Student: The target is an Actinomycetes protein containing a group II intron maturase-specific domain: MRFTSFQPAMSREKLIEKGREVRSWRLHRRPNDTLIDLANAINSIVRGWMTYWGRFYREQMIPLLKRINNYLLRWARKKYRRLRGFKRLKAWWIRVTKFAPGLFAHWAWTHSFHPTGW

The starting binder is a nanobody: QLQLQESGPGLVKPSETLSLTCTVSGGSVLSKSDASGWIRQPPGKGLEWIGHIYASGNAHYNPSLENRVTISVDTSKNQFSLKLSSVTAADTAVYYCARIYIDLGPELTMEIVYRGQGTLVTVSS

Predicted starting complex, target first:
Amino acid sequence: MRFTSFQPAMSREKLIEKGREVRSWRLHRRPNDTLIDLANAINSIVRGWMTYWGRFYREQMIPLLKRINNYLLRWARKKYRRLRGFKRLKAWWIRVTKFAPGLFAHWAWTHSFHPTGW
Amino acid sequence: QLQLQESGPGLVKPSETLSLTCTVSGGSVLSKSDASGWIRQPPGKGLEWIGHIYASGNAHYNPSLENRVTISVDTSKNQFSLKLSSVTAADTAVYYCARIYIDLGPELTMEIVYRGQGTLVTVSS
């Protein structure tokens, strides 16, 4: 009898579904929340994805996890007037991810600064 | 009112592990917005941040102490703790447990919201 590891495939359809879920969180529209509040809201879900697909599909997940980071950058720009400029936002992102590298579960895999829509 | 009380041995031998516990009363050791942390003041010097831990279990440590420090939470006892390994005379200080607000905004800042009375720990043969 052959045992196969339970590691379901990360299909294109599943990636689209999780992208819609990330979008539905509306992280960028929560200016009354702190960064810690946002982490507490999503970490268990994102950690679950990383555990479920992470053994064999980590590279396929990176674009999805980067989308989360982009929402966080948009959140920071909306919450803090001083972070609306590119240089200050980048400096802040580098400081925060160095200071608290484990704040978001997915920062273990990606926390690079790649904003979109500037 | 939230109150914090340090407990643990006041004398620790060099090379051993310093171990302190903070008992929280008047509120939960877990806070949505604040961290539980440790600060020390060596004789004749200013306050030095040791580290802190959030309700999520994420801990952050002063880089100068990072390889020797562990902070943990025991929610059943409403306590959090400090372990500092391989101590030397330089670790002699008054140790405070604290509730710390950390602002991760444009200026990363720390504010002590509540602090215990402090406990002197002497590292000596």

Where do they meet?

Tutor: The binder's CDR3 lies against target L35, I36, W92, R95 and F99 in helices, and Y80, R82 and L83 in a loop. CDR2 reaches target I36, F99, A100 and G102. Numbering is sequential along each chain, not an antibody scheme. All structures and binding outcomes here are computed, not measured.

Student: Binder Y54 rests on target I36, and G105's backbone hydrogen-bonds to target W92. How does binding shift, if at all, with Y54->R/G105->A?

Tutor: Predicted binding shifts sharply downward, with no reliable pose. A charge beside I36 or crowding near W92 could be responsible. The starting design remains the current lead.

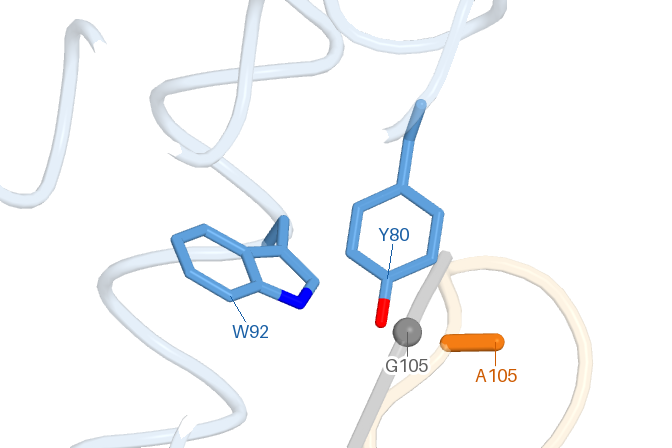
G105->A near target Y80 and W92, with the old side chain gray, the new one orange and target residues blue. Each close-up shows one of several predicted models, with close polar atoms joined by dashes; the text follows the consensus of the predictions, so the two can differ.

Student: Binder H60 touches target A100, while L104 contacts target L35, I36 and F99 and bonds to W92 through its backbone. H60->Y/L104->I: gain, loss, or wash?

Tutor: A large predicted loss, and the mutant's placement is uncertain. Isoleucine branches closer to the backbone and may fit that patch poorly, but the tyrosine could also matter.

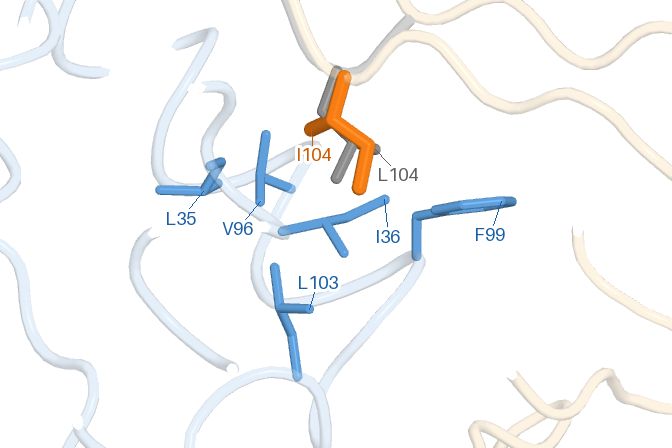
L104->I among target L35, I36, V96, F99 and L103.

Student: Binder L108 and M110 both lean on target F99, and L108 also on R95. True or false: L108->Y/M110->Q would favor binding.

Tutor: False; it is expected to disfavor binding. No dependable pose emerges, though a bulky ring and a polar amide may cover F99 less well.

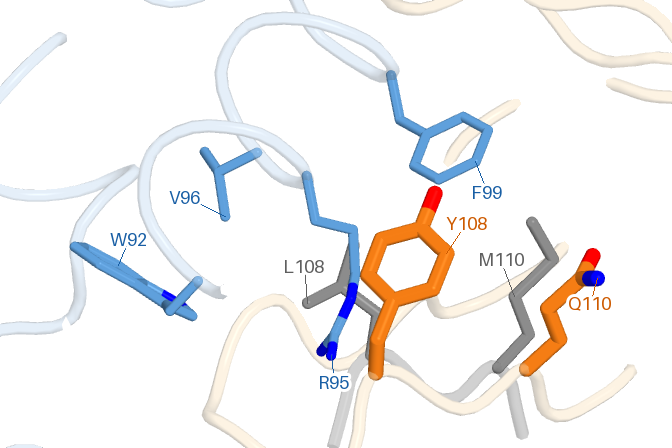
L108->Y/M110->Q beside target W92, R95, V96 and F99.

Student: S33 in CDR1 has no steady contact, and N58 in CDR2 hydrogen-bonds to target G102's backbone. Is S33->N/N58->M an improvement?

Tutor: Yes, a predicted improvement, and it becomes the current lead. N33 grazes target D37, and M58 settles against target G102 and L103, while binder E107 stops packing against target R82. Methionine's nonpolar reach plausibly helps, though neither swap is tested alone.

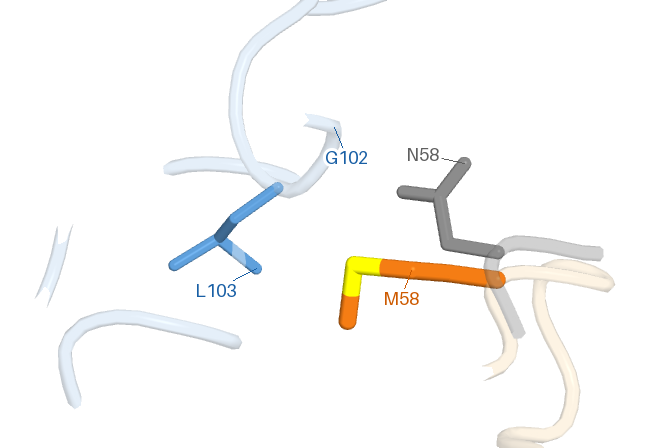
N58->M beside target G102 and L103.

Student: Neither S28 in CDR1 nor I112 in CDR3 steadily touches the target. How does binding shift with S28->P/I112->V?

Tutor: It doesn't shift appreciably in the prediction, so the current lead stays. Both new residues also lack steady contacts, which probably explains it.

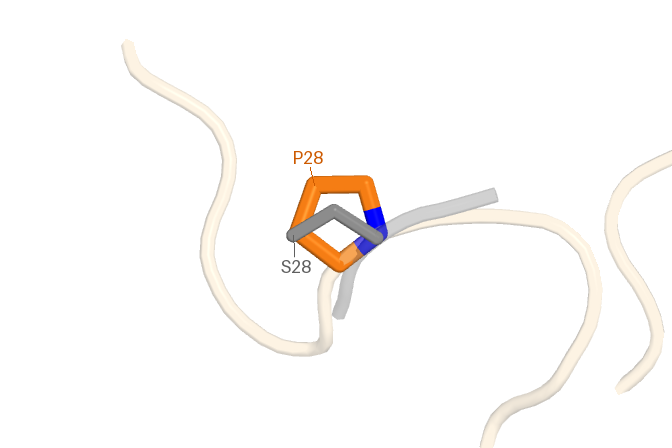
S28->P, with no target residue close enough to draw.

Student: T109 in CDR3 likewise has no lasting contact. T109->S/I112->V: gain, loss, or wash?

Tutor: A computed wash, so it isn't kept. Neither new residue engages the target. Binder H60 gains packing and a hydrogen bond with target F99 while binder H52 loses that residue, perhaps an even trade.

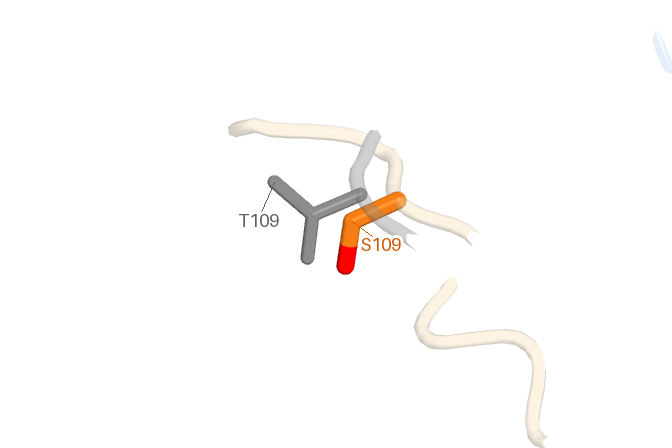
T109->S, with no target residue within drawing distance.

Student: Binder N33 brushes target D37, and Y54 sits on target I36. True or false: N33->V/Y54->R would favor binding.

Tutor: False; it strongly disfavors predicted binding and leaves no trustworthy pose. Both mutants carrying R54 fare badly, hinting that arginine is a poor partner for nonpolar I36.

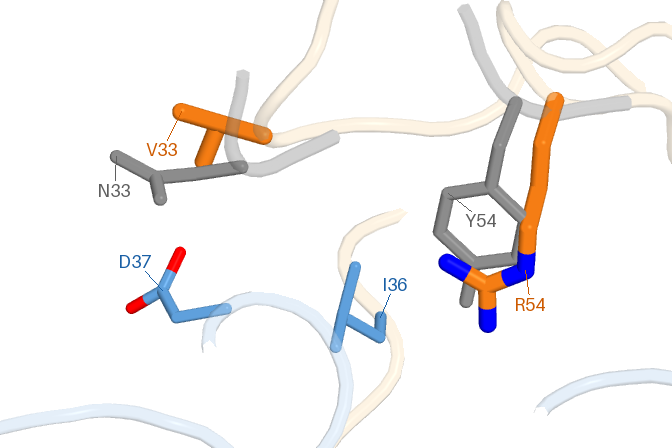
N33->V/Y54->R near target I36 and D37.

Student: Binder L104 covers target L35, I36 and F99, and both its backbone and G105's bond to target W92. Is L104->I/G105->L an improvement?

Tutor: No, it's a big predicted step backward, without a clear pose. Either swap might distort the stretch of backbone that meets W92.

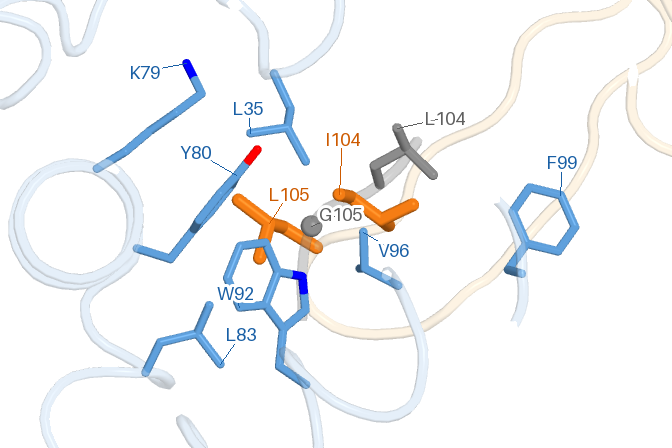
L104->I/G105->L laid onto the earlier design's pose, near target L35, Y80, W92 and F99.

Student: With H60 against target A100 and L104 on that same nonpolar patch, how does binding shift with H60->M/L104->V?

Tutor: Modelled binding shifts downward. M60 touches target F99 and A100. V104 keeps target L35 and the W92 bond but loses I36 and F99, suggesting valine is too short to span the patch.

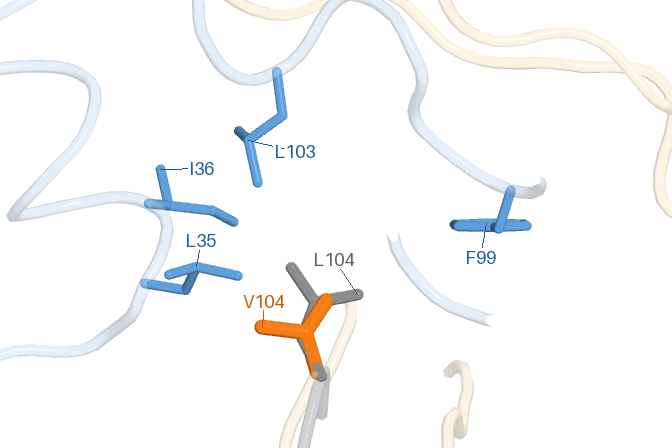
L104->V among target L35, I36, F99 and L103.

Student: Binder H60 meets target A100, and G105 bonds to target W92. H60->W/G105->D: gain, loss, or wash?

Tutor: A heavy predicted loss, with no pose firm enough to read contacts from. Tryptophan may be too bulky, or aspartate unwelcome beside W92's ring.

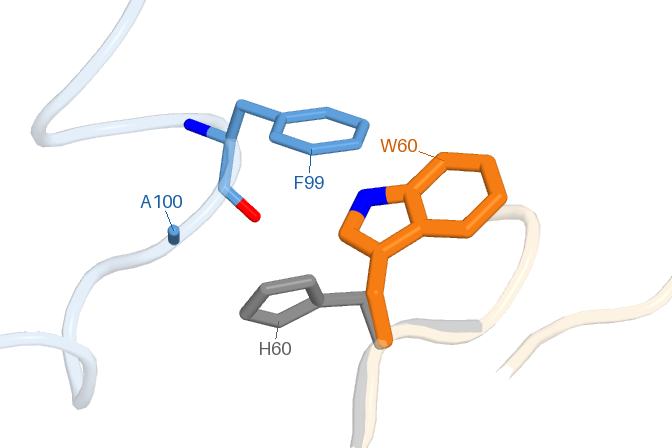
H60->W laid onto the earlier design's pose, beside target F99 and A100.

Student: K32 in CDR1 skims target D37, and G105 has its bond to target W92. True or false: K32->R/G105->I would favor binding.

Tutor: False; expected binding falls steeply, and the placement is unresolved. Arginine preserves the charge, so I suspect the branched side chain replacing glycine.

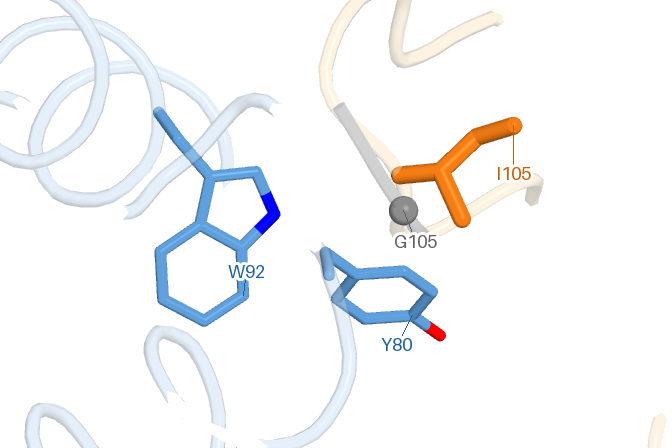
G105->I near target Y80 and W92.

Student: Binder K32 and N33 both only just reach target D37. Is K32->T/N33->G an improvement over the current lead?

Tutor: No, it's a predicted step backward. T32 grazes target N40, G33 grazes target I36, and binder H60 picks up target F99. Losing a positive charge near D37 may matter, but such faint contacts explain little.

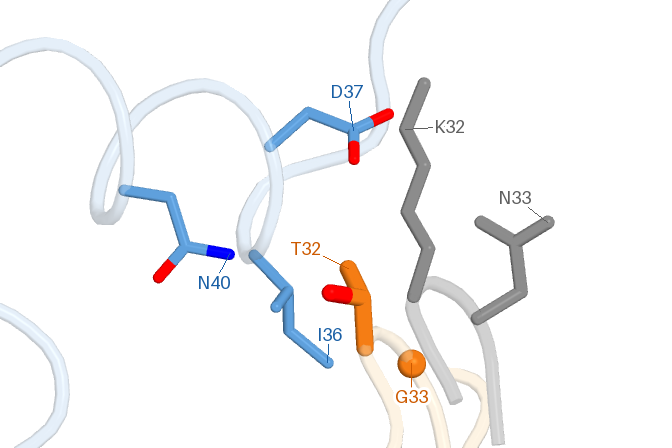
K32->T/N33->G near target I36, D37 and N40.

Student: Starting from H60 on target A100 and G105 bonded to target W92, how does binding shift with H60->I/G105->F?

Tutor: It shifts far downward in the prediction, with no convincing pose. A phenyl ring may find no room where glycine sits, though isoleucine's share is unknown.

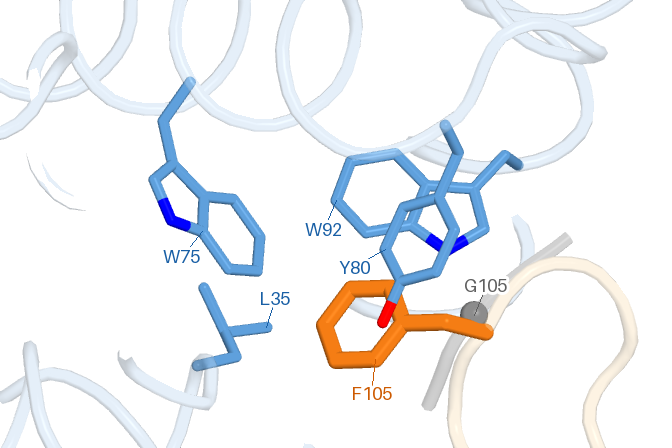
G105->F among target L35, W75, Y80 and W92.

Student: Binder Y54 contacts target I36, and G105's backbone holds target W92. Y54->F/G105->W: gain, loss, or wash?

Tutor: A large computed loss, and the docking is uncertain. Phenylalanine removes only a hydroxyl, so tryptophan's bulk seems the likelier cause.

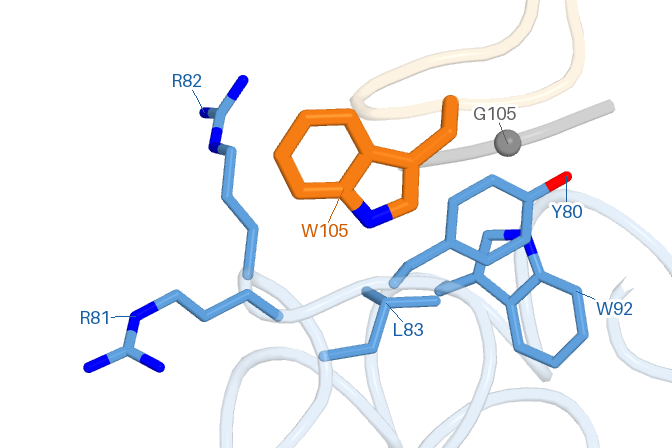
G105->W laid onto the earlier design's pose, near target Y80, R82, L83 and W92.

Student: Binder H60 touches target A100, and I102 in CDR3 touches target F99. True or false: H60->D/I102->V would favor binding.

Tutor: True, by a wide predicted margin, and this becomes the current lead. D60 nestles against target A100, P101 and G102, hydrogen-bonding to G102's backbone. Binder V102 now meets target I36. Binder Y54 gains target L103, and binder S56 bonds to target N40 and N43, while binder H52 loses target F99 and binder M58 loses target L103. Aspartate is short and accepts backbone hydrogen bonds well, which may let CDR2 settle closer, but valine could contribute too.

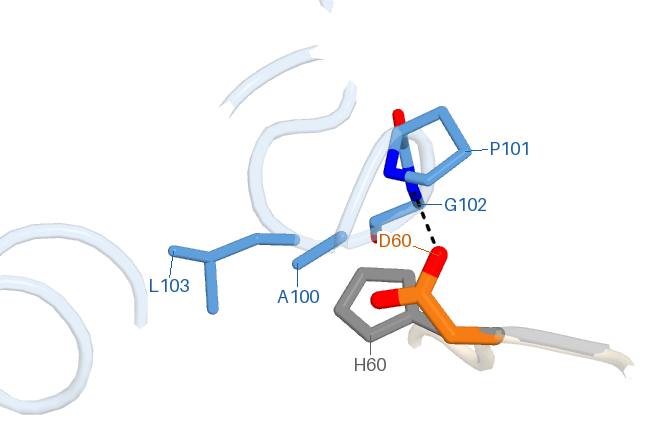
H60->D beside target A100, P101, G102 and L103, with the old binder laid onto the new pose.

Student: Which design comes out best overall?

Tutor: The one carrying S33->N/N58->M/H60->D/I102->V, predicted to bind far better than the start: QLQLQESGPGLVKPSETLSLTCTVSGGSVLSKNDASGWIRQPPGKGLEWIGHIYASGMADYNPSLENRVTISVDTSKNQFSLKLSSVTAADTAVYYCARIYVDLGPELTMEIVYRGQGTLVTVSS

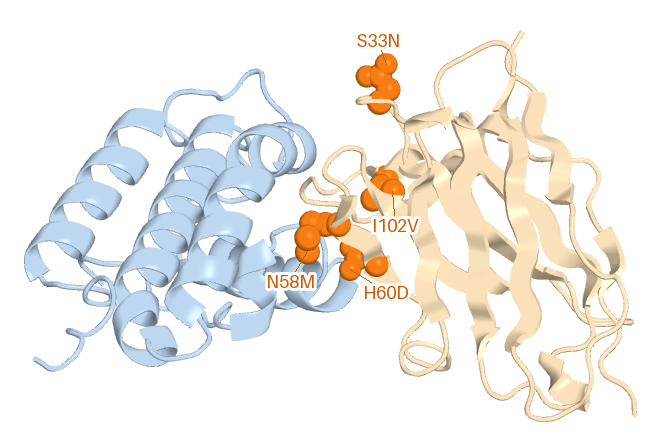
The whole final complex, with the target pale blue, the binder pale orange and side chains that differ from the start as orange spheres.

Student: What does this target want from a binder?

Tutor: The predictions favor a nonpolar CDR3 face: leucine at 104 spanning target L35, I36, V96 and F99, valine at 102 on target I36, and L108 and M110 over target F99. They favor glycine at 105, with the backbone there and at 104 bonding to target W92. Binder P106 fits against target Y80, R82 and L83, and binder E107 forms a salt bridge with R82, though neither is varied.

In CDR2, they favor tyrosine at 54 on target I36 and L103, serine at 56 bonding to target N40, N43 and R47, methionine at 58 along target N43, R47, G102 and A105, and aspartate at 60 against the target loop around G102.

They argue against anything larger than glycine at binder position 105, isoleucine or valine at 104, and arginine at 54. Every mutant pairs two swaps, so each of these preferences remains an inference.